User: What is the target, and where does the binder sit on it?

Expert: It is a DUF2835 domain-containing protein from Oceanospirillaceae, possibly just one domain of it. The modelled site spans two helical stretches, their adjoining loops and a little of a strand.

User: The binder is a nanobody, and both chains are numbered sequentially.

Target: MMQRIIVDLNISSDEYLRYYQGDARTVLAYSTDGRKVRFPAGVLQRVVTRDGVRGRFAILFNQQGKFEGIERVG

Starting design: EVQLVESGGGLVQPGRSLTLSCAASGFTGIPNGMGWYRQAPGKQRELVAAIVRDIALYADSVKGRFTISRDNAKNSIYLQMNSLRPEDTALYYCAATLDDDGRRYWGQGTQVTVSS

Predicted starting complex, target first:
């Protein structure tokens, strides 16, 4: 069964480029319920826009804690 | 095997333009992102521009002067470099990222020299 954790992201395009070029390999974010969530920065490629990565997203993990996906939810 | 082949480099005068091309082959699908990096002698390699899906992103030093584009039919990206300056002199590398793990493939580079 897949786990979903909801996070709010507010990453500018300049910050995204730092992730893209490899300055940081993981993103640390807080879920809407206050938990720390760490996930691979590469997944942001699925949701980046010219304004960066901003909004509410579901981070999907499998039973072993492996990242499986990211979806915009708001 | 994955190959990235850059072309279009050369010697140009300040204020002139160049177009770099990068042809990709050996990929089983379209890369998640492709981009251009540059490295001047004695300096670290730096990101110049990236195209992620259909979104183009630029380093501050080249915004308004350089344009990255992609032609999916030719599996190629391009970098249009306008208003070239001596500080743009560098070895320019094409790079591609295939998956979420950030594994990056590199070309051999094409030299751009901007000098009077």
């Amino acid at each position: 069964m897949m786990q979903r954790i909801i996070v709010d992201l507010n990453i500018s395009s300049d910050e995204y480029l730092r992730y893209y070029q490899g300055d940081a390999r993981t993103v640390l974010a807080y879920s809407t319920d206050g938990r720390k969530v760490r996930f691979p920065a590469g997944v942001l490629q699925r949701v980046v826009t010219r304004d960066g990565v901003r909004g509410r997203f579901a981070i999907l993990f499998n039973q072993q804690g492996k990242f499986e996906g990211i979806e915009r939810v708001g | 095997e994955v190959q990235l082949v850059e072309s279009g480099g050369g010697l140009v005068q300040p204020g002139r333009s160049l177009t770099l091309s990068c042809a990709a082959s050996g990929f089983t699908g379209i890369p998640n992102g492709m981009g251009w990096y540059r490295q001047a002698p004695g300096k670290q390699r730096e990101l110049v521009a990236a195209i992620v899906r259909d979104i183009a992103l630029y380093a501050d030093s080249v915004k308004g002067r350089f344009t990255i584009s992609r032609d999916n039919a030719k599996n190629s990206i391009y970098l249009q470099m306008n208003s070239l300056r001596p500080e743009d002199t560098a070895l320019y590398y094409c790079a591609a990222t295939l998956d979420d793990d950030g594994r990056r493939y590199w070309g051999q580079g094409t030299q751009v020299t901007v000098s009077s």

What holds them together?

Expert: The binder's framework residue Leu47 and CDR2 residues Ala50 and Val52 gather around target Tyr20. Binder Arg53 in CDR2 and Arg104 in CDR3 hydrogen-bond to the target's backbone. All structures and changes in binding here are computed, not measured.

User: If we swap in V52A and D100P, does the predicted hold change?

Expert: Yes, it weakens greatly. Binder Val52 rests against target Tyr20, Gln45 and Val48, while Asp100 in CDR3 only grazes the site. The variant has no reliable placement, so contacts cannot show whether the smaller side chain or the stiffer loop is responsible.

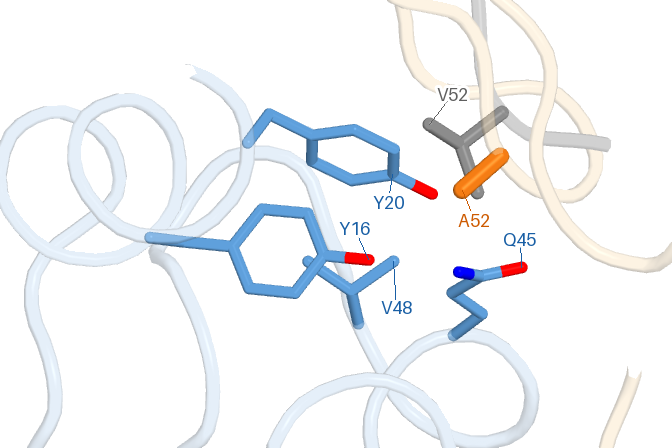
V52A near target Tyr20, Gln45 and Val48, with the old side chain gray, the new one orange and target residues blue. Dashes in these pictures mark polar contacts in a single prediction; a bond that most other predictions lack is treated as absent in the text.

User: True or false: R53I with Y58K strengthens predicted binding.

Expert: False; it gets far weaker. Binder Arg53 bonds to the backbone of target Gln45 and Val48, which isoleucine's side chain cannot do, and binder Tyr58 brushes target Leu17. No dependable complex emerges, plausibly because those bonds are missing.

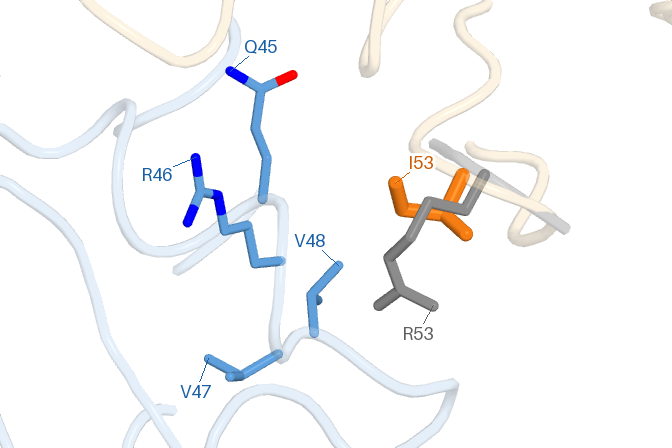
R53I beside target residues Gln45 through Val48.

User: Judge I55V with R104K: does predicted binding drop?

Expert: No, it holds steady. Both mutations are conservative. Binder Val55 lies against target Thr49 and Arg50 as isoleucine does, and binder Lys104 keeps the backbone bond to target Tyr20. The starting design remains the running best.

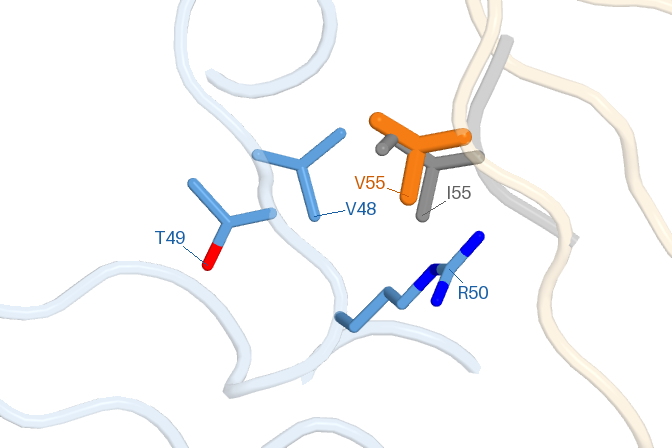
I55V with target Val48, Thr49 and Arg50.

User: Can M34I with D101Y out-bind the running best?

Expert: No, it is predicted to tie. Binder position 34 in CDR1 hardly reaches target Tyr20 either way. Unlike aspartate, binder Tyr101 meets target Pro40 and Lys66 and bonds to the backbone of Phe67, yet these extra contacts bring no evident gain.

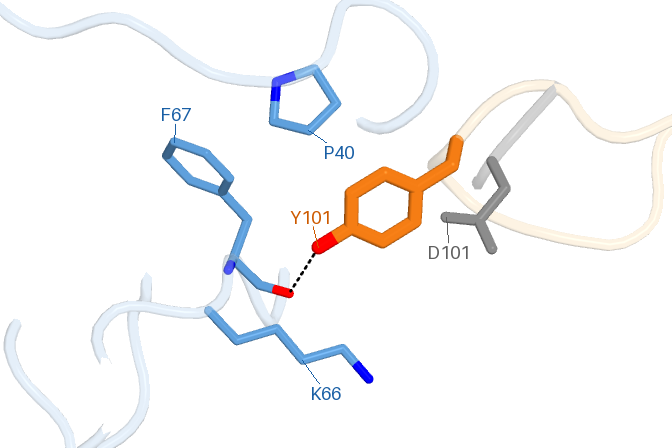
D101Y with target Pro40, Lys66 and Phe67.

User: Does swapping in A50M and T97I alter the hold?

Expert: Yes, the binder is predicted to hold on better. Its Met50 keeps alanine's contact with target Tyr20 and also reaches Gln45. Binder Ile97 packs against that tyrosine and makes a backbone hydrogen bond to that glutamine, where threonine only skims both. Larger nonpolar side chains may fill this space better. Both mutations enter the running best.

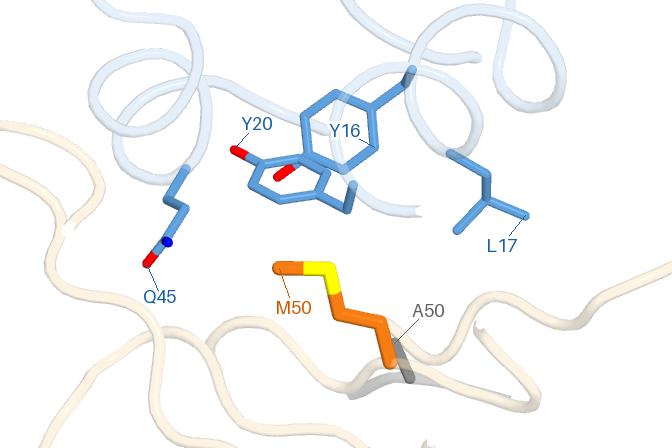
A50M among target Tyr16, Leu17, Tyr20 and Gln45.

User: True or false: R53H with D54P improves modelled binding.

Expert: False; it weakens. Binder His53 loses arginine's bonds to the target backbone, probably because it is too short. Binder Pro54 gives up a faint contact with target Arg50, and binder Asp99 loses its packing and backbone bond with target Arg46.

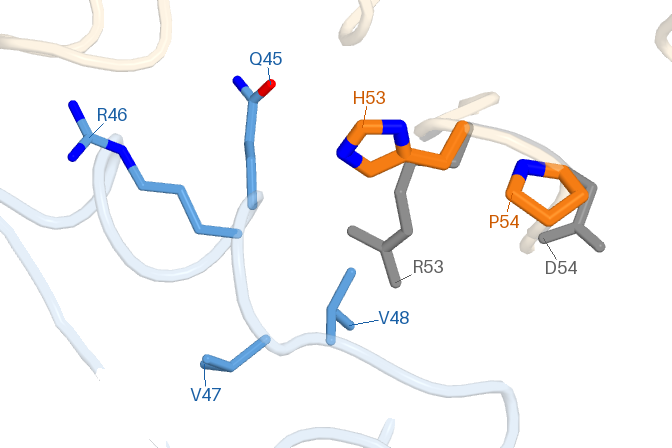
R53H and D54P near target Gln45 through Val48.

User: Judge M50A with R104K: does binding fall?

Expert: Yes, it is predicted to fall. Back at alanine, binder position 50 no longer reaches target Gln45. Binder Lys104 retains the backbone bond to target Tyr20 but not the one to Tyr19. Since R104K also appears in a tied variant, losing methionine is the likelier cause.

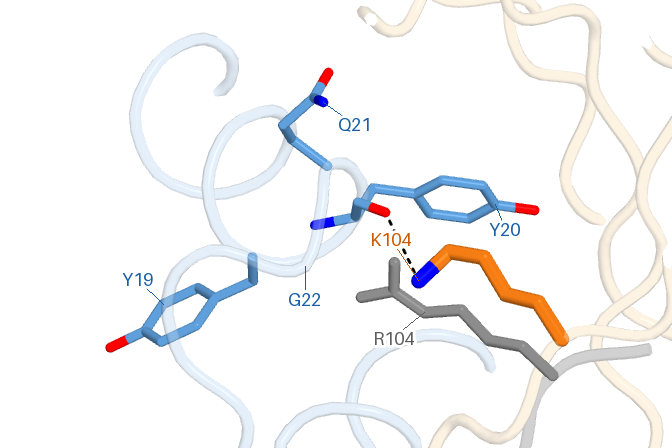
R104K beside target Tyr19 through Gly22.

User: Can R53M with L98T beat the running best?

Expert: No, its predicted binding falls far short, with no convincing pose. Binder Leu98 has only marginal contact with target Gly42 and Gln45, so suspicion falls on binder position 53. Methionine offers much of arginine's length but none of its side-chain hydrogen-bond donors.

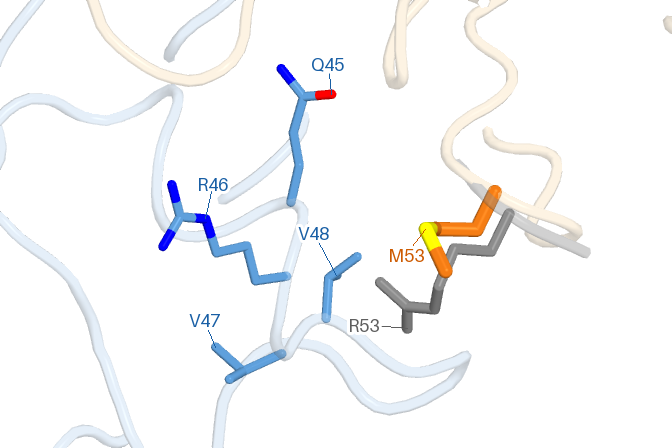
R53M alongside target Gln45 through Val48.

User: With D54K and R104N swapped in, is the hold any different?

Expert: Not really; it is predicted to be about the same. Binder Lys54 makes no lasting contact. Binder Asn104 trades backbone bonds to target Tyr19 and Tyr20 for a hydrogen bond to target Arg25, which may compensate. Neither mutation is kept.

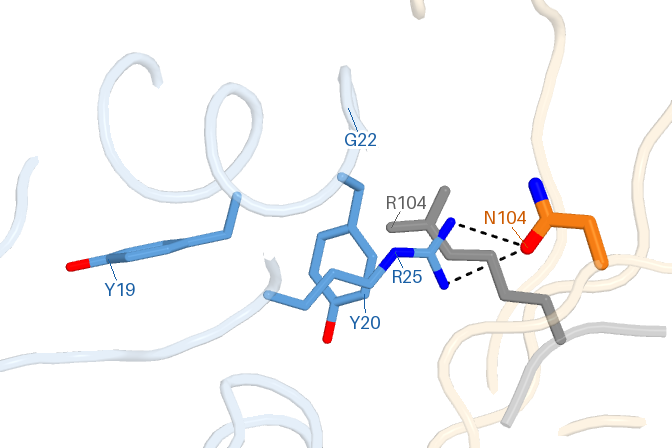
R104N with target Tyr19, Tyr20, Gly22 and Arg25.

User: True or false: I55D with D99F tightens predicted binding.

Expert: False; it becomes much weaker, and the binder cannot be placed with confidence. I55D puts a charge where isoleucine packs against target Thr49 and Arg50. D99F removes the carboxylate that forms a salt bridge with target Arg46. Either could be costly.

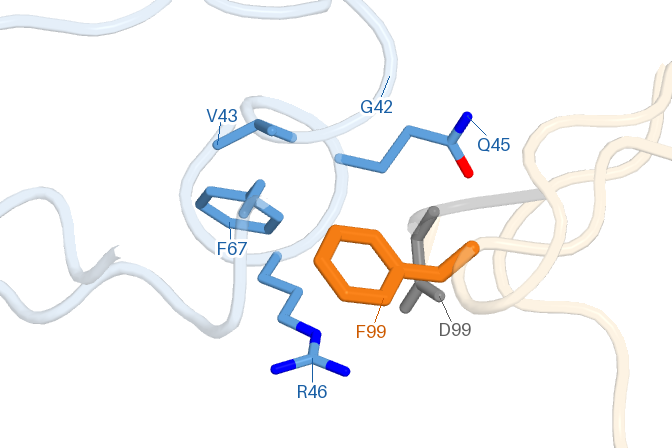
D99F near target Gly42, Val43, Gln45, Arg46 and Phe67.

User: Judge V52Y with L98H: does modelled binding drop?

Expert: Yes, sharply, leaving no trustworthy pose. Binder Val52 fits against target Gln45 and Val48, where a tyrosine ring may be too bulky. Binder Leu98 is peripheral, though its replacement could contribute.

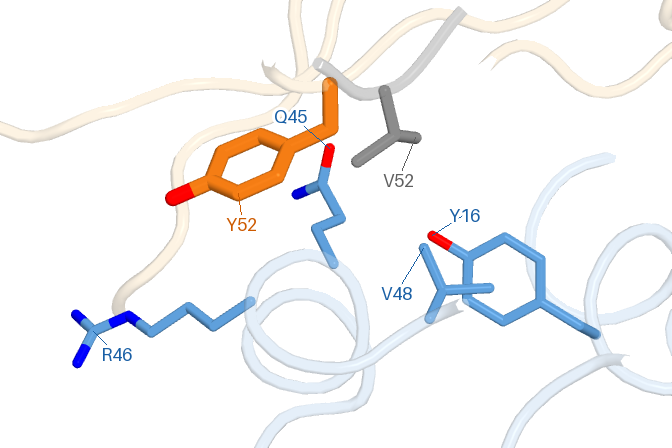
V52Y among target Tyr16, Gln45, Arg46 and Val48.

User: Can R53Y with L98G outdo the running best?

Expert: No, it is predicted to bind far worse. Binder Tyr53 merely brushes target Gln45 and Arg46, without arginine's backbone bonds. Glycine at binder position 98 may loosen CDR3, where neighbouring Asp99 loses its salt bridge to target Arg46.

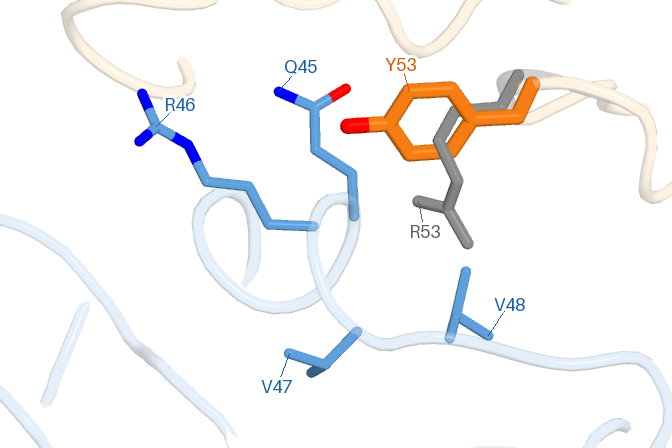
R53Y next to target Gln45 through Val48.

User: If we swap in R53I and I97T, does the grip change?

Expert: Yes, the predicted grip is far weaker, and no reliable arrangement appears. The binder gives up both Arg53's bonds to the target backbone and the isoleucine that packs against target Tyr20, so their effects cannot be separated.

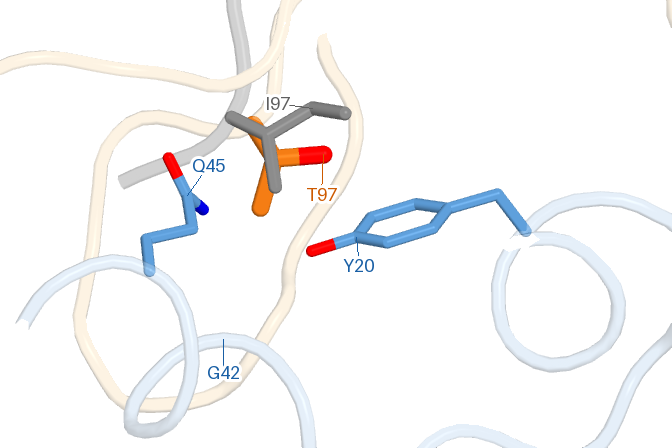
I97T with target Tyr20, Gly42 and Gln45.

User: True or false: R53S with R104I strengthens computed binding.

Expert: False; it declines. Binder Ser53 has no stable contact, suggesting that polarity without reach is insufficient. Binder Ile104 leans on target Arg25 instead of bonding to the backbone of target Tyr19 and Tyr20.

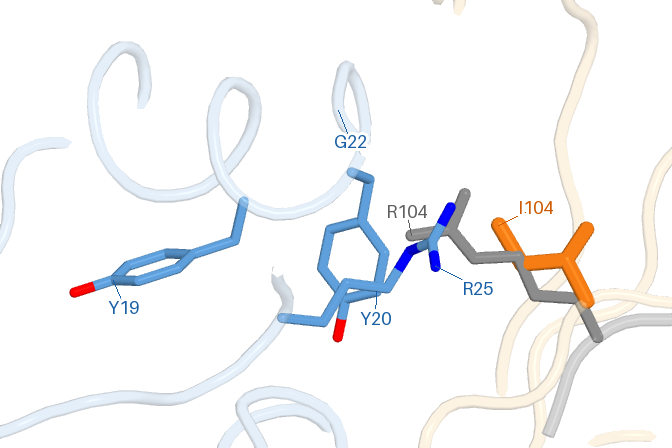
R104I near target Tyr19, Tyr20, Gly22 and Arg25.

User: Judge I55V with Y58I: does predicted binding drop?

Expert: No, it climbs, making this the running best. Binder Val55 still meets target Thr49 and Arg50, and binder Ile58, like tyrosine, scarcely reaches target Leu17. Backbone hydrogen bonds elsewhere are even lost, so the contacts do not explain the gain.

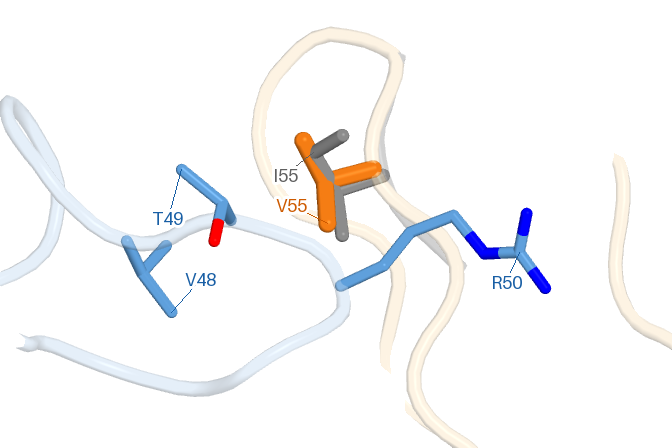
I55V beside target Val48, Thr49 and Arg50.

User: Can L98P with R104K out-bind that design?

Expert: No, the prediction is a tie. Binder Pro98 gains a backbone hydrogen bond with target Gln45. Binder Lys104 loses arginine's bonds to target Tyr20 and Gly22 and its salt bridge with Asp23. The effects may offset each other, and neither mutation is carried forward.

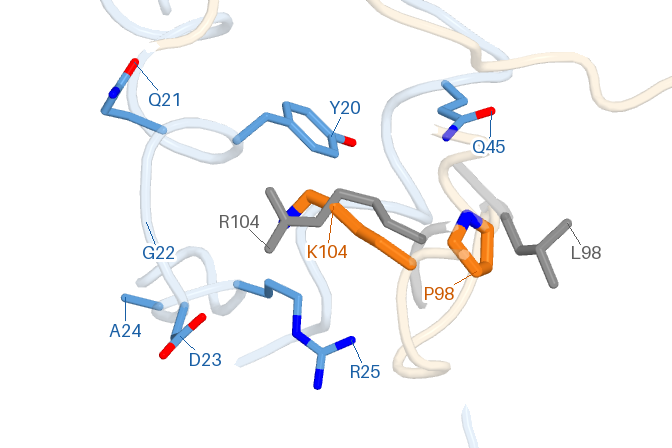
R104K and L98P with target Tyr20 through Arg25, and Gln45.

User: Would swapping in R53W and L98H affect the hold?

Expert: Yes, the modelled hold weakens. Binder Trp53 only grazes target Gln45, so bulk seems no substitute for arginine's backbone bonds. Binder position 98 has no steady contact before or after.

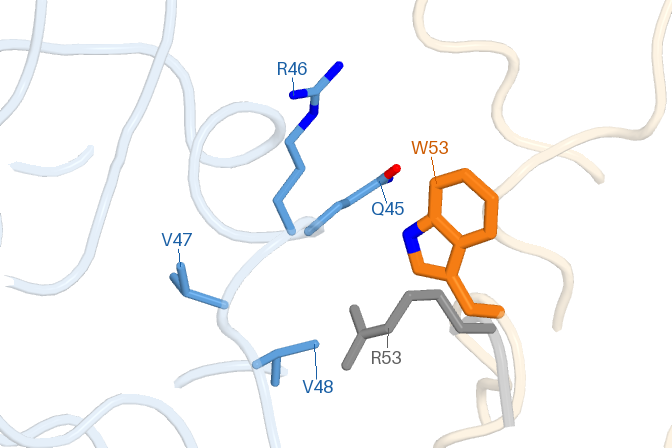
R53W by target Gln45 through Val48.

User: True or false: V52S with D99N improves predicted binding.

Expert: False; it is far weaker. Binder Ser52 hydrogen-bonds to target Tyr16 and Gln45 but loses valine's packing against Val48. Binder Asn99 loses aspartate's contact with target Gly42. New polar bonds may not repay the loss of nonpolar packing, although the missing charge could also matter.

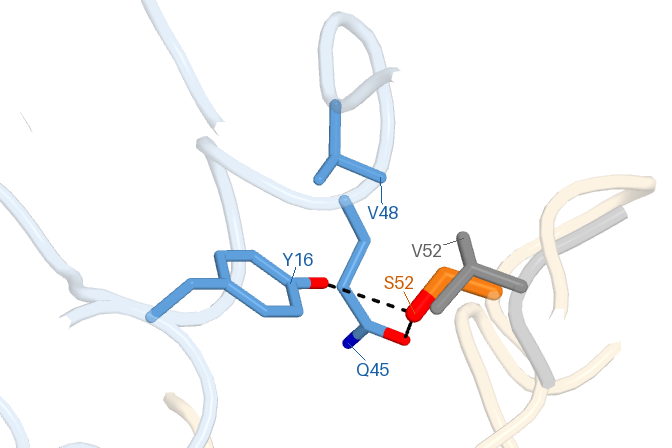
V52S with target Tyr16, Gln45 and Val48.

User: Judge N32L with D101H: does binding fall?

Expert: No, it is predicted to rise, and both mutations are kept. Binder Leu32 in CDR1 packs against target Gln45, which asparagine hardly reaches, and binder His101 meets target Pro40, where aspartate has no stable contact. Broader packing may explain the gain, but binder Tyr101 also reaches that proline in a tied variant, so that contact alone may not suffice.

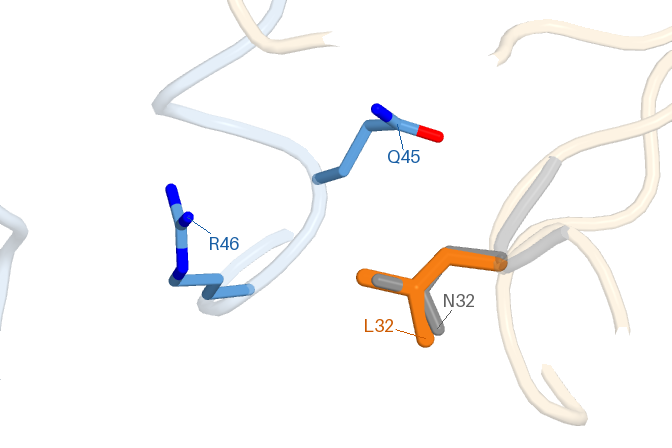
N32L beside target Gln45 and Arg46.

User: Which design is best overall?

Expert: The one carrying N32L, A50M, I55V, Y58I, T97I and D101H. It is predicted to bind far better than the start, with moderate confidence in its interface.

Final design: EVQLVESGGGLVQPGRSLTLSCAASGFTGIPLGMGWYRQAPGKQRELVAMIVRDVALIADSVKGRFTISRDNAKNSIYLQMNSLRPEDTALYYCAAILDDHGRRYWGQGTQVTVSS

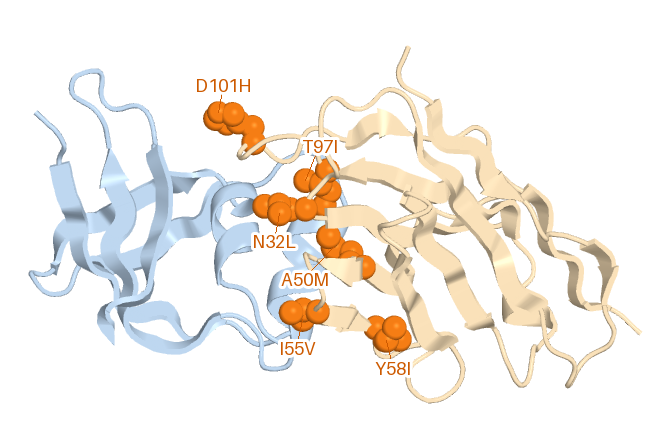
The final complex, with the target pale blue, the binder pale orange and side chains that differ from the start as orange spheres.

User: What does this target want from a binder?

Expert: The predictions favor nonpolar packing around target Leu17, Tyr20 and Gln45, supplied by binder Leu32, Leu47, Met50, Leu57 and Ile97. They favor a compact valine at binder position 52 against target Val48, and valine or isoleucine at binder position 55 against target Thr49 and Arg50.

The most consistent preference is for binder Arg53, a long hydrogen-bond donor that reaches the backbone of target Gln45, Arg46 and Val48. In the final model, binder Asp100 adds a salt bridge to target Arg46 and binder His101 covers target Pro40. Binder position 104 seems more tolerant, with lysine and asparagine both appearing in ties.

On the binder, the predictions argue against replacing Arg53, making position 52 smaller, polar or bulky, putting aspartate at 55, or removing Asp99. Because the mutations come in pairs, each single-position preference remains an inference.